# Designing a Binder for an Acidic Helix on a HicB Antitoxin

The most distinctive residue of this site is an aspartate in the middle of a target helix. Three binder side chains converged on it in the starting design, and two more aspartates sit nearby on the same helix. The target is a HicB family antitoxin from a Tissierellia bacterium, and the binder is a 75-residue miniprotein.

Target sequence: MKNRYIYPAIIKIVDEIYDVSFPDLNNCFTFGENLEDALDSANDVLSLCLYDMEKDDKNIPDASMLQDLNLDEDESVAWINVWMVPVRDKMENRSIKKTVTIPKWINDIGVENNLNFSQILQAAIKEKFDINTRN

Starting binder: MRLVNVTVTHDGKEYELEIDLDDPDNKSFNLDPDADLVSLSATVEIEGKRYRLFGHRYRTADGEWDTFVRLRELN

Predicted structure:
């Protein structure tokens, strides 16, 4: 599993929109309303596509070399560099919602003392499994 | 009417926005109903200010939808 990937993105302007596609990756395309947004979006989408492939243990294709690209006259190429470490950290630390039911007298204690139920729940799970992390 | 729900964190607060992809001001790419990744843009208002939202809606491994968004303030 690599920490850095570089893939060519094909950029084509259609009706003042910058269409972006990755010839080496299936279903990996996006757009921008100007060049800066298109390059930012290309980075985002490449990151998401690669993370999805890593999570599903899929074979990640090699990037095409410049000489292997068949560009139409209205297409250009940008080489998109992705650093996967922060992408993995972001995706693995995202919050999810959990609905729980607790007895009213327990709830009333928490509310009266202004407790953060989410943080209490997380601490209890970490303690049960001897997980010592810094917040 | 095709609606996408987007959760945006702005200044430490969460906002749940509903984006109508059939609105002509909004742009979207790859709107196959079965697509696992959709890029979109829209003009939204948060606390009286206008922003151009650009985001990606994607399907998580759990089968839920999540989003990845950016905001650019409009002057």

That aspartate is the target's D44, and its neighbours are D37 and D40. Beside them lie a target strand carrying T30 and F31, the loop residue E33, and a greasier patch formed by L48 and M91, with K90 alongside. The starting binder met the acids with R70, R72 and H56, met E33 with R52, and laid F54 and F68 between them.

The structures and the effects on binding described here were all computed, not measured, and are best read as a model's reasonable guesses. Each variant was compared with the current lead, which at first was the starting design.

## L37A and F68V

Both edits trimmed a hydrophobic side chain. On the binder's third strand, L37 packed against the target's V45. On the sixth, F68 lay against D44 and K90.

As for L37A with F68V, the binder ended up binding worse, by the model's prediction. The new contacts could not be placed with confidence. Both replacements are smaller and probably filled less space, but the pair does not show which loss mattered. The lead was unchanged.

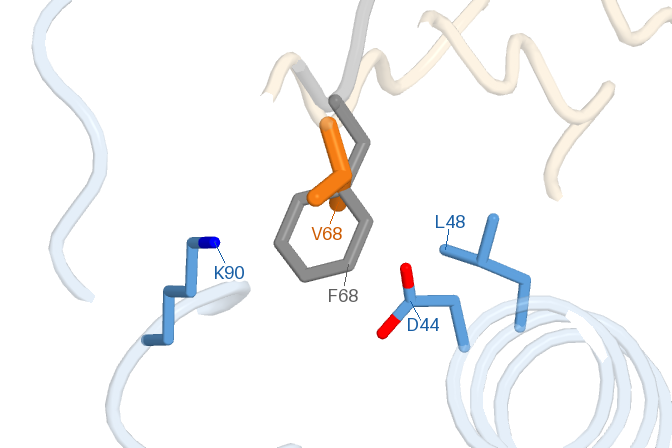
Close-up of F68V, laid onto the earlier design's pose, with the old side chain in gray, the new one in orange and target residues D44, L48 and K90 in blue. Each close-up shows one of several predicted models, with close polar atoms joined by dashes; some don't hold up in repeat predictions, and the text doesn't count them.

## F54Y

This edit added a hydroxyl to the ring at position 54, on the binder's fourth strand. F54 had packed against the target's F31 and S41.

It was F54Y whose consequences for binding were reported here: predicted binding worsened. The model gave no trustworthy position for Y54. One plausible reason is that a polar hydroxyl was poorly suited to the spot beside F31. F54 stayed in the lead.

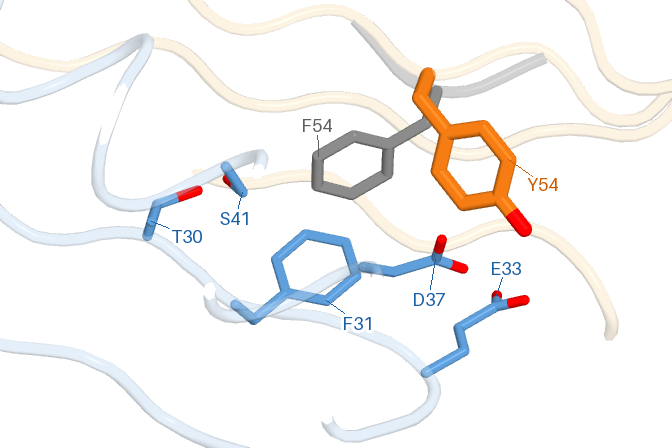
Close-up of F54Y, laid onto the earlier design's pose, with target residues T30, F31, E33, D37 and S41.

## F54Y and T67Y

The same tyrosine was tried again, now with a second one at position 67 on the sixth strand. F54 touched F31 and S41 as before, while T67 had no steady contact with the target.

Predicted affinity after F54Y with T67Y stood above that of the running best. The binder shifted on the target, and Y54 now packed against D37 and D40 and hydrogen-bonded to both. The backbone of Y67 formed a hydrogen bond to K90. A tyrosine hydroxyl can pair with an acid as phenylalanine cannot, which may explain part of the gain. Since F54Y alone had fared worse, the benefit appeared to depend on the combination. Both edits were carried forward.

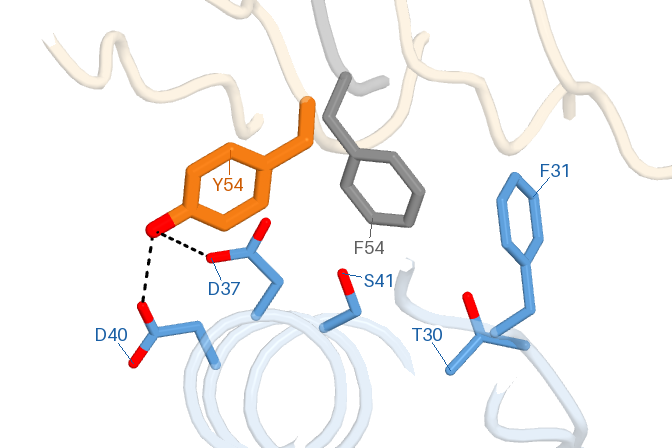
Close-up of F54Y in the double variant, with target residues T30, F31, D37, D40 and S41.

## L71P

Position 71 is on the sixth strand, between R70 and R72. L71 made no steady contact with the target.

Upon L71P, the complex with the target was predicted to form more readily. P71 did not touch the target either, so the contacts do not explain the gain. Proline stiffens a backbone, and an indirect effect of that kind is possible. P71 joined the lead.

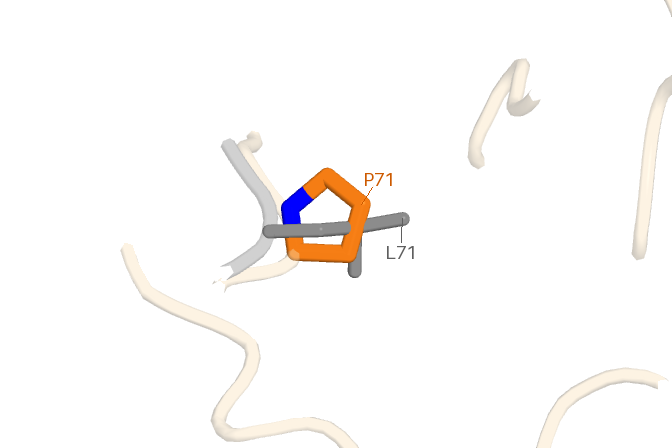
Close-up of L71P, with no target residue close enough to be drawn.

## Y54F

This edit took the hydroxyl off position 54 again, now with Y67 and P71 in place. Y54 packed against D37 and D40 and hydrogen-bonded to D40.

As for Y54F, the binder ended up binding far worse, the model predicted. F54 moved onto F31, G32, D37 and the target's S41, and the backbone bond from Y67 to K90 disappeared. The likely reason is that phenylalanine cannot replace the hydrogen bond to D40. Y54 was kept.

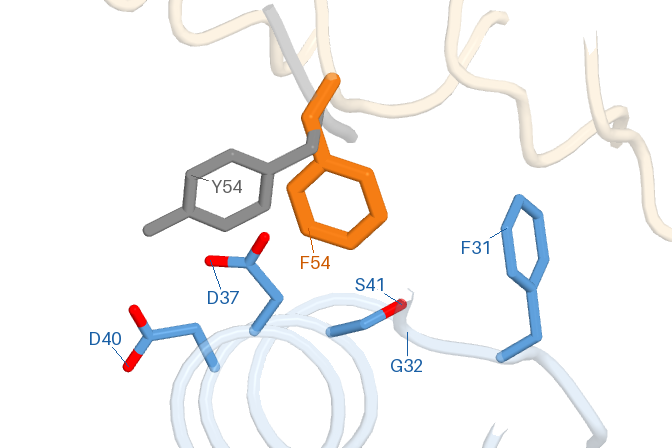
Close-up of Y54F, with target residues F31, G32, D37, D40 and S41.

## R70A

R70, on the sixth strand, reached the heart of the acidic helix. It packed against D40 and formed salt bridges with D40 and D44.

It was R70A whose consequences for binding were reported here: binding was predicted to worsen greatly. No reliable contacts could be assigned to A70. Alanine has no charge to offer two aspartates, which probably accounts for much of the loss. R70 remained.

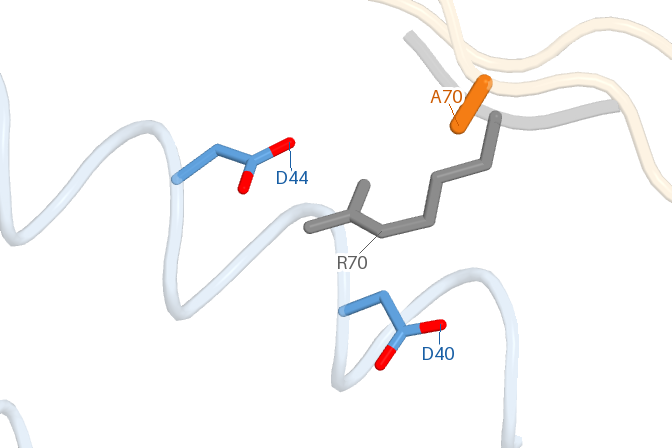
Close-up of R70A, laid onto the earlier design's pose, with target residues D40 and D44.

## F68W

This edit put a larger aromatic at position 68. In the current lead, F68 packed against D44, L48 and K90.

Predicted affinity after F68W stood far below that of the running best. W68 kept D44 and L48 but lost K90. The binder also shifted, and Y54 lost both its packing and its hydrogen bond to D40. The extra bulk of tryptophan probably did not fit without displacing its neighbours. F68 stayed.

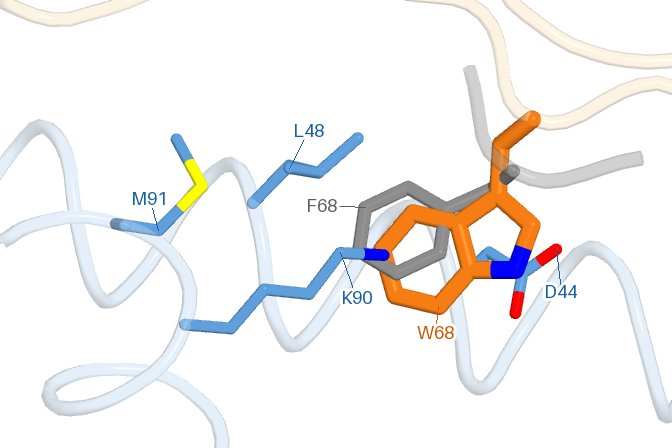
Close-up of F68W, with target residues D44, L48, K90 and M91.

## E14P and S28N

E14, on the second strand, had no steady contact with the target. S28, in a loop, only grazed F31.

Upon E14P with S28N, the complex was predicted to form far less readily. P14 still made no contact, and N28 grazed F31 much as the serine had. The binder's A61 even gained a backbone-to-backbone hydrogen bond with M91. The contacts therefore do not explain the loss. Proline can disrupt a strand, but the two edits were not separated. Neither was kept.

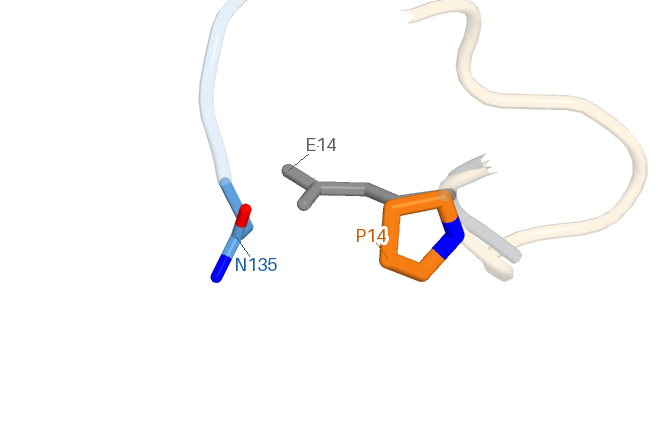
Close-up of E14P, with the old binder laid onto the new pose and target residue N135.

## Y67H

Y67 met the target through its backbone, with a hydrogen bond to K90.

As for Y67H, the binder ended up binding far worse in the model's estimate. Where H67 would sit remained uncertain. Because the earlier bond came from the backbone, the change of side chain does not directly explain the drop. Histidine is smaller and more polar than tyrosine, which may have mattered within the binder. Y67 was retained.

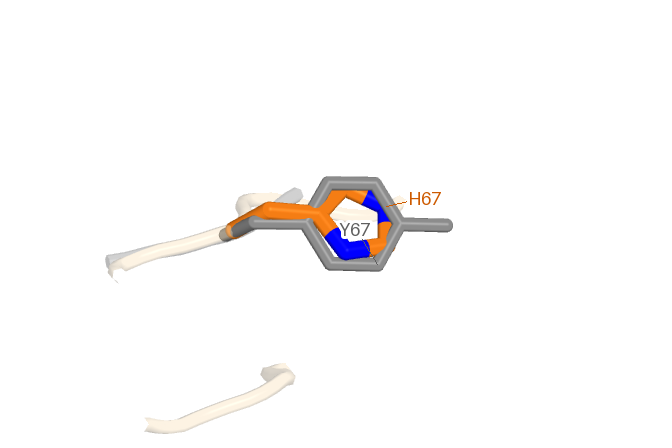
Close-up of Y67H, laid onto the earlier design's pose, with no target residue close enough to be drawn.

## S41A

The binder's S41, on the third strand, packed against E33.

It was S41A whose consequences for binding were reported here: predicted binding held at about the same level. A41 still packed against E33 and also touched F31. The serine's hydroxyl seems to have contributed little. The lead kept its serine.

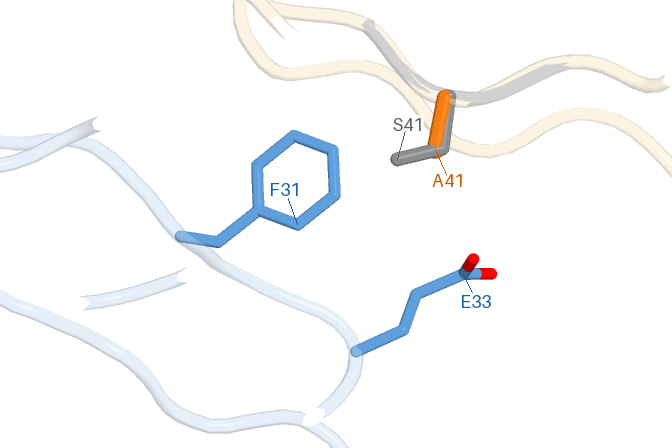
Close-up of S41A, with the old binder laid onto the new pose and target residues F31 and E33.

## Y58F

Y58, on the fifth strand, packed against L48 and M91, the greasier part of the site. The edit removed its hydroxyl.

Predicted affinity after Y58F stood above that of the running best. F58 kept L48 and M91 and added K90. As the pose shifted, T60 packed against M91, A61 formed a backbone-to-backbone hydrogen bond with it, and D66 packed against K90, while Y67 lost its backbone bond to K90. A fully nonpolar ring probably suits L48 and M91 better. F58 entered the lead.

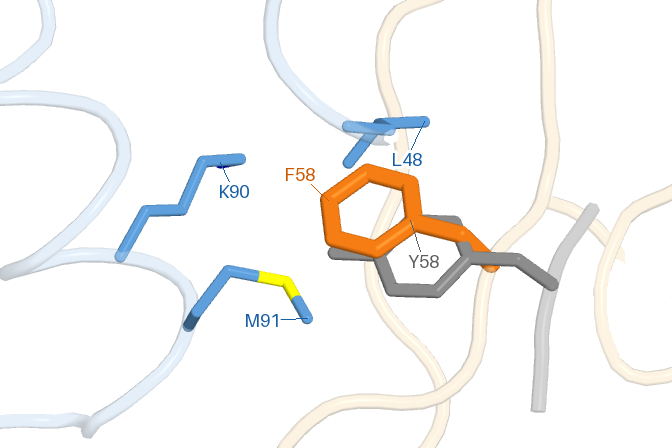
Close-up of Y58F, with target residues L48, K90 and M91.

## A61G

A61 sits in a loop, its backbone hydrogen-bonded to that of M91.

Upon A61G, the complex was predicted to form far less readily. G61 kept the same hydrogen bond, so the contacts do not account for the loss. Glycine's greater flexibility is one possible cause. A61 stayed.

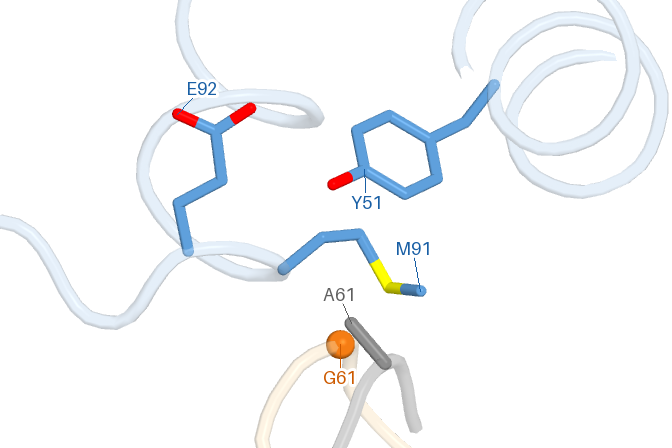
Close-up of A61G, with target residues Y51, M91 and E92.

## L40M and R52H

L40, on the third strand, made only slight contact with F31. R52, on the fourth, held a salt bridge with E33.

As for L40M with R52H, the binder ended up binding far worse, according to the prediction. Neither new side chain could be placed dependably. Histidine is shorter than arginine and often uncharged, so a weakened pairing with E33 is a reasonable suspicion, though L40M was never tested alone. Both original residues remained.

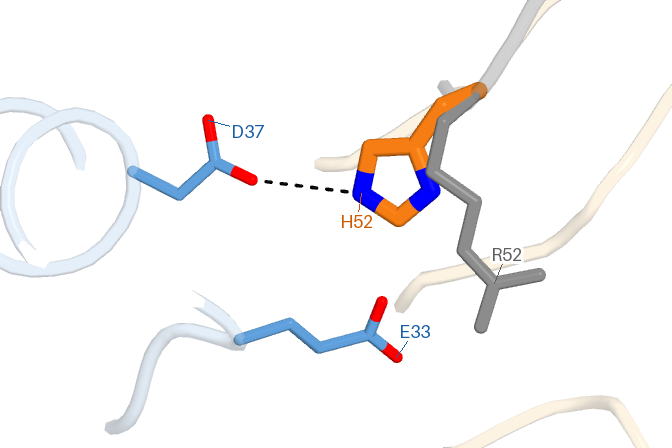
Close-up of R52H, with target residues E33 and D37.

## S28W

This edit replaced the small loop residue S28, which skimmed F31, with the largest side chain available.

It was S28W whose consequences for binding were reported here: binding was predicted to worsen greatly. W28 made no more of F31 than serine had, and the whole pose shifted. Its bulk was probably hard to accommodate. S28 was kept.

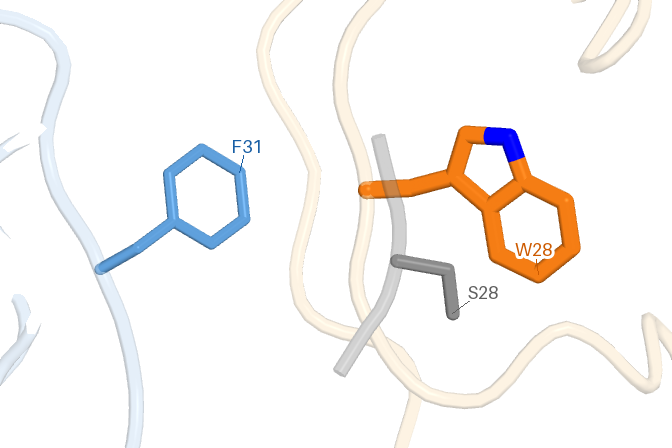
Close-up of S28W, with target residue F31.

## Y54R

This edit placed a positive charge at position 54, where Y54 packed against D37 and D40 and hydrogen-bonded to D40.

Predicted affinity after Y54R stood far below that of the running best. R54 formed a salt bridge with D37 and hydrogen bonds to T30, the target's S41 and the backbone of F31. But D40 lost its partner at this position, and R72 lost its salt bridge with D37. The new arginine may simply have competed with one already there. Y54 stayed.

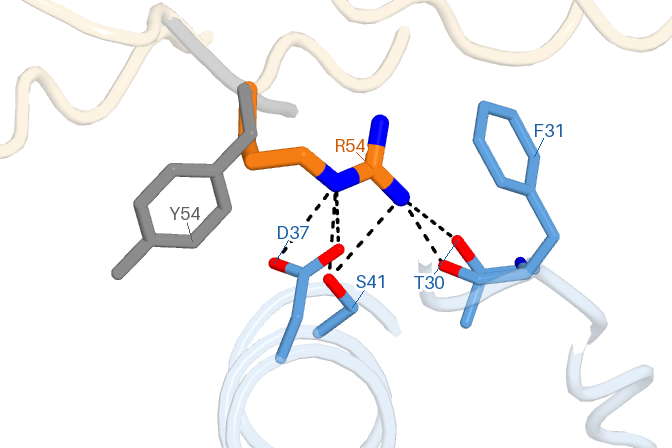
Close-up of Y54R, with the old binder laid onto the new pose and target residues T30, F31, D37 and S41.

## F29L and F58E

The binder's F29, in a loop, packed against the target's own F29 and F31. F58 packed against L48, K90 and M91.

Upon F29L with F58E, the complex was predicted to form far less readily. The model offered no firm contacts for either replacement. A charged glutamate seems ill suited to L48 and M91, and leucine lacks an aromatic ring, but the two effects cannot be separated. Neither edit was carried forward.

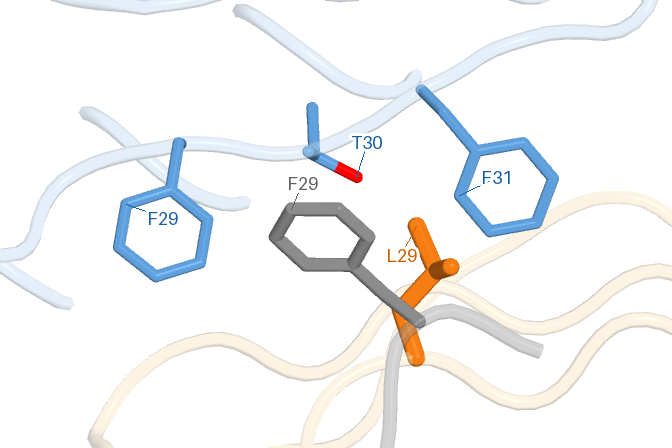
Close-up of F29L, laid onto the earlier design's pose, with target residues F29, T30 and F31.

## The best design

The overall best was the lead set by Y58F. It carried F54Y, Y58F, T67Y and L71P, and was predicted to bind far better than the starting design.

Final binder: MRLVNVTVTHDGKEYELEIDLDDPDNKSFNLDPDADLVSLSATVEIEGKRYRLYGHRFRTADGEWDYFVRPRELN

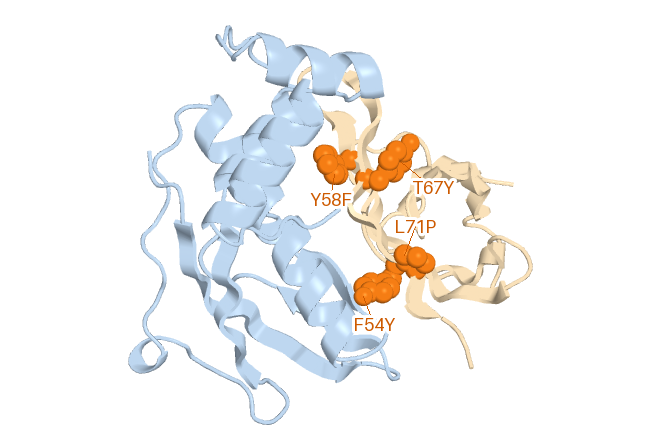
The whole final complex, with the target in pale blue, the binder in pale orange and the side chains that differ from the start as orange spheres.

## What this target wants from a binder

The predictions favor matching each part of the site with its own chemistry. The acidic helix calls for positive charge: R70 bridges D40 and D44, R72 bridges D37, and H56 hydrogen-bonds to D44. Of these, only R70 was tested, and losing it was costly.

Position 54 favors tyrosine, provided tyrosine also sits at 67. Without that partner it fared worse, and in the later lead neither phenylalanine nor arginine could replace it. More polar bonds at one position do not guarantee a better prediction.

Near L48, K90 and M91, the predictions favor phenylalanine at 58 and 68. Tryptophan at 68 looked too large, while the doubts about valine at 68 and glutamate at 58 remain tied to their companion edits. The same caution applies to F29 beside the target's F29 and F31, and to R52 opposite E33, although keeping both is the safer choice.

Some positions matter without an obvious contact to explain it. The predictions favor proline at 71, alanine over glycine at 61, and a small residue over tryptophan at 28. Position 41 accepts serine or alanine equally well. What to avoid, then, is bulk that shifts the pose, the loss of charge facing the aspartates, and a new arginine where another already serves the same acid.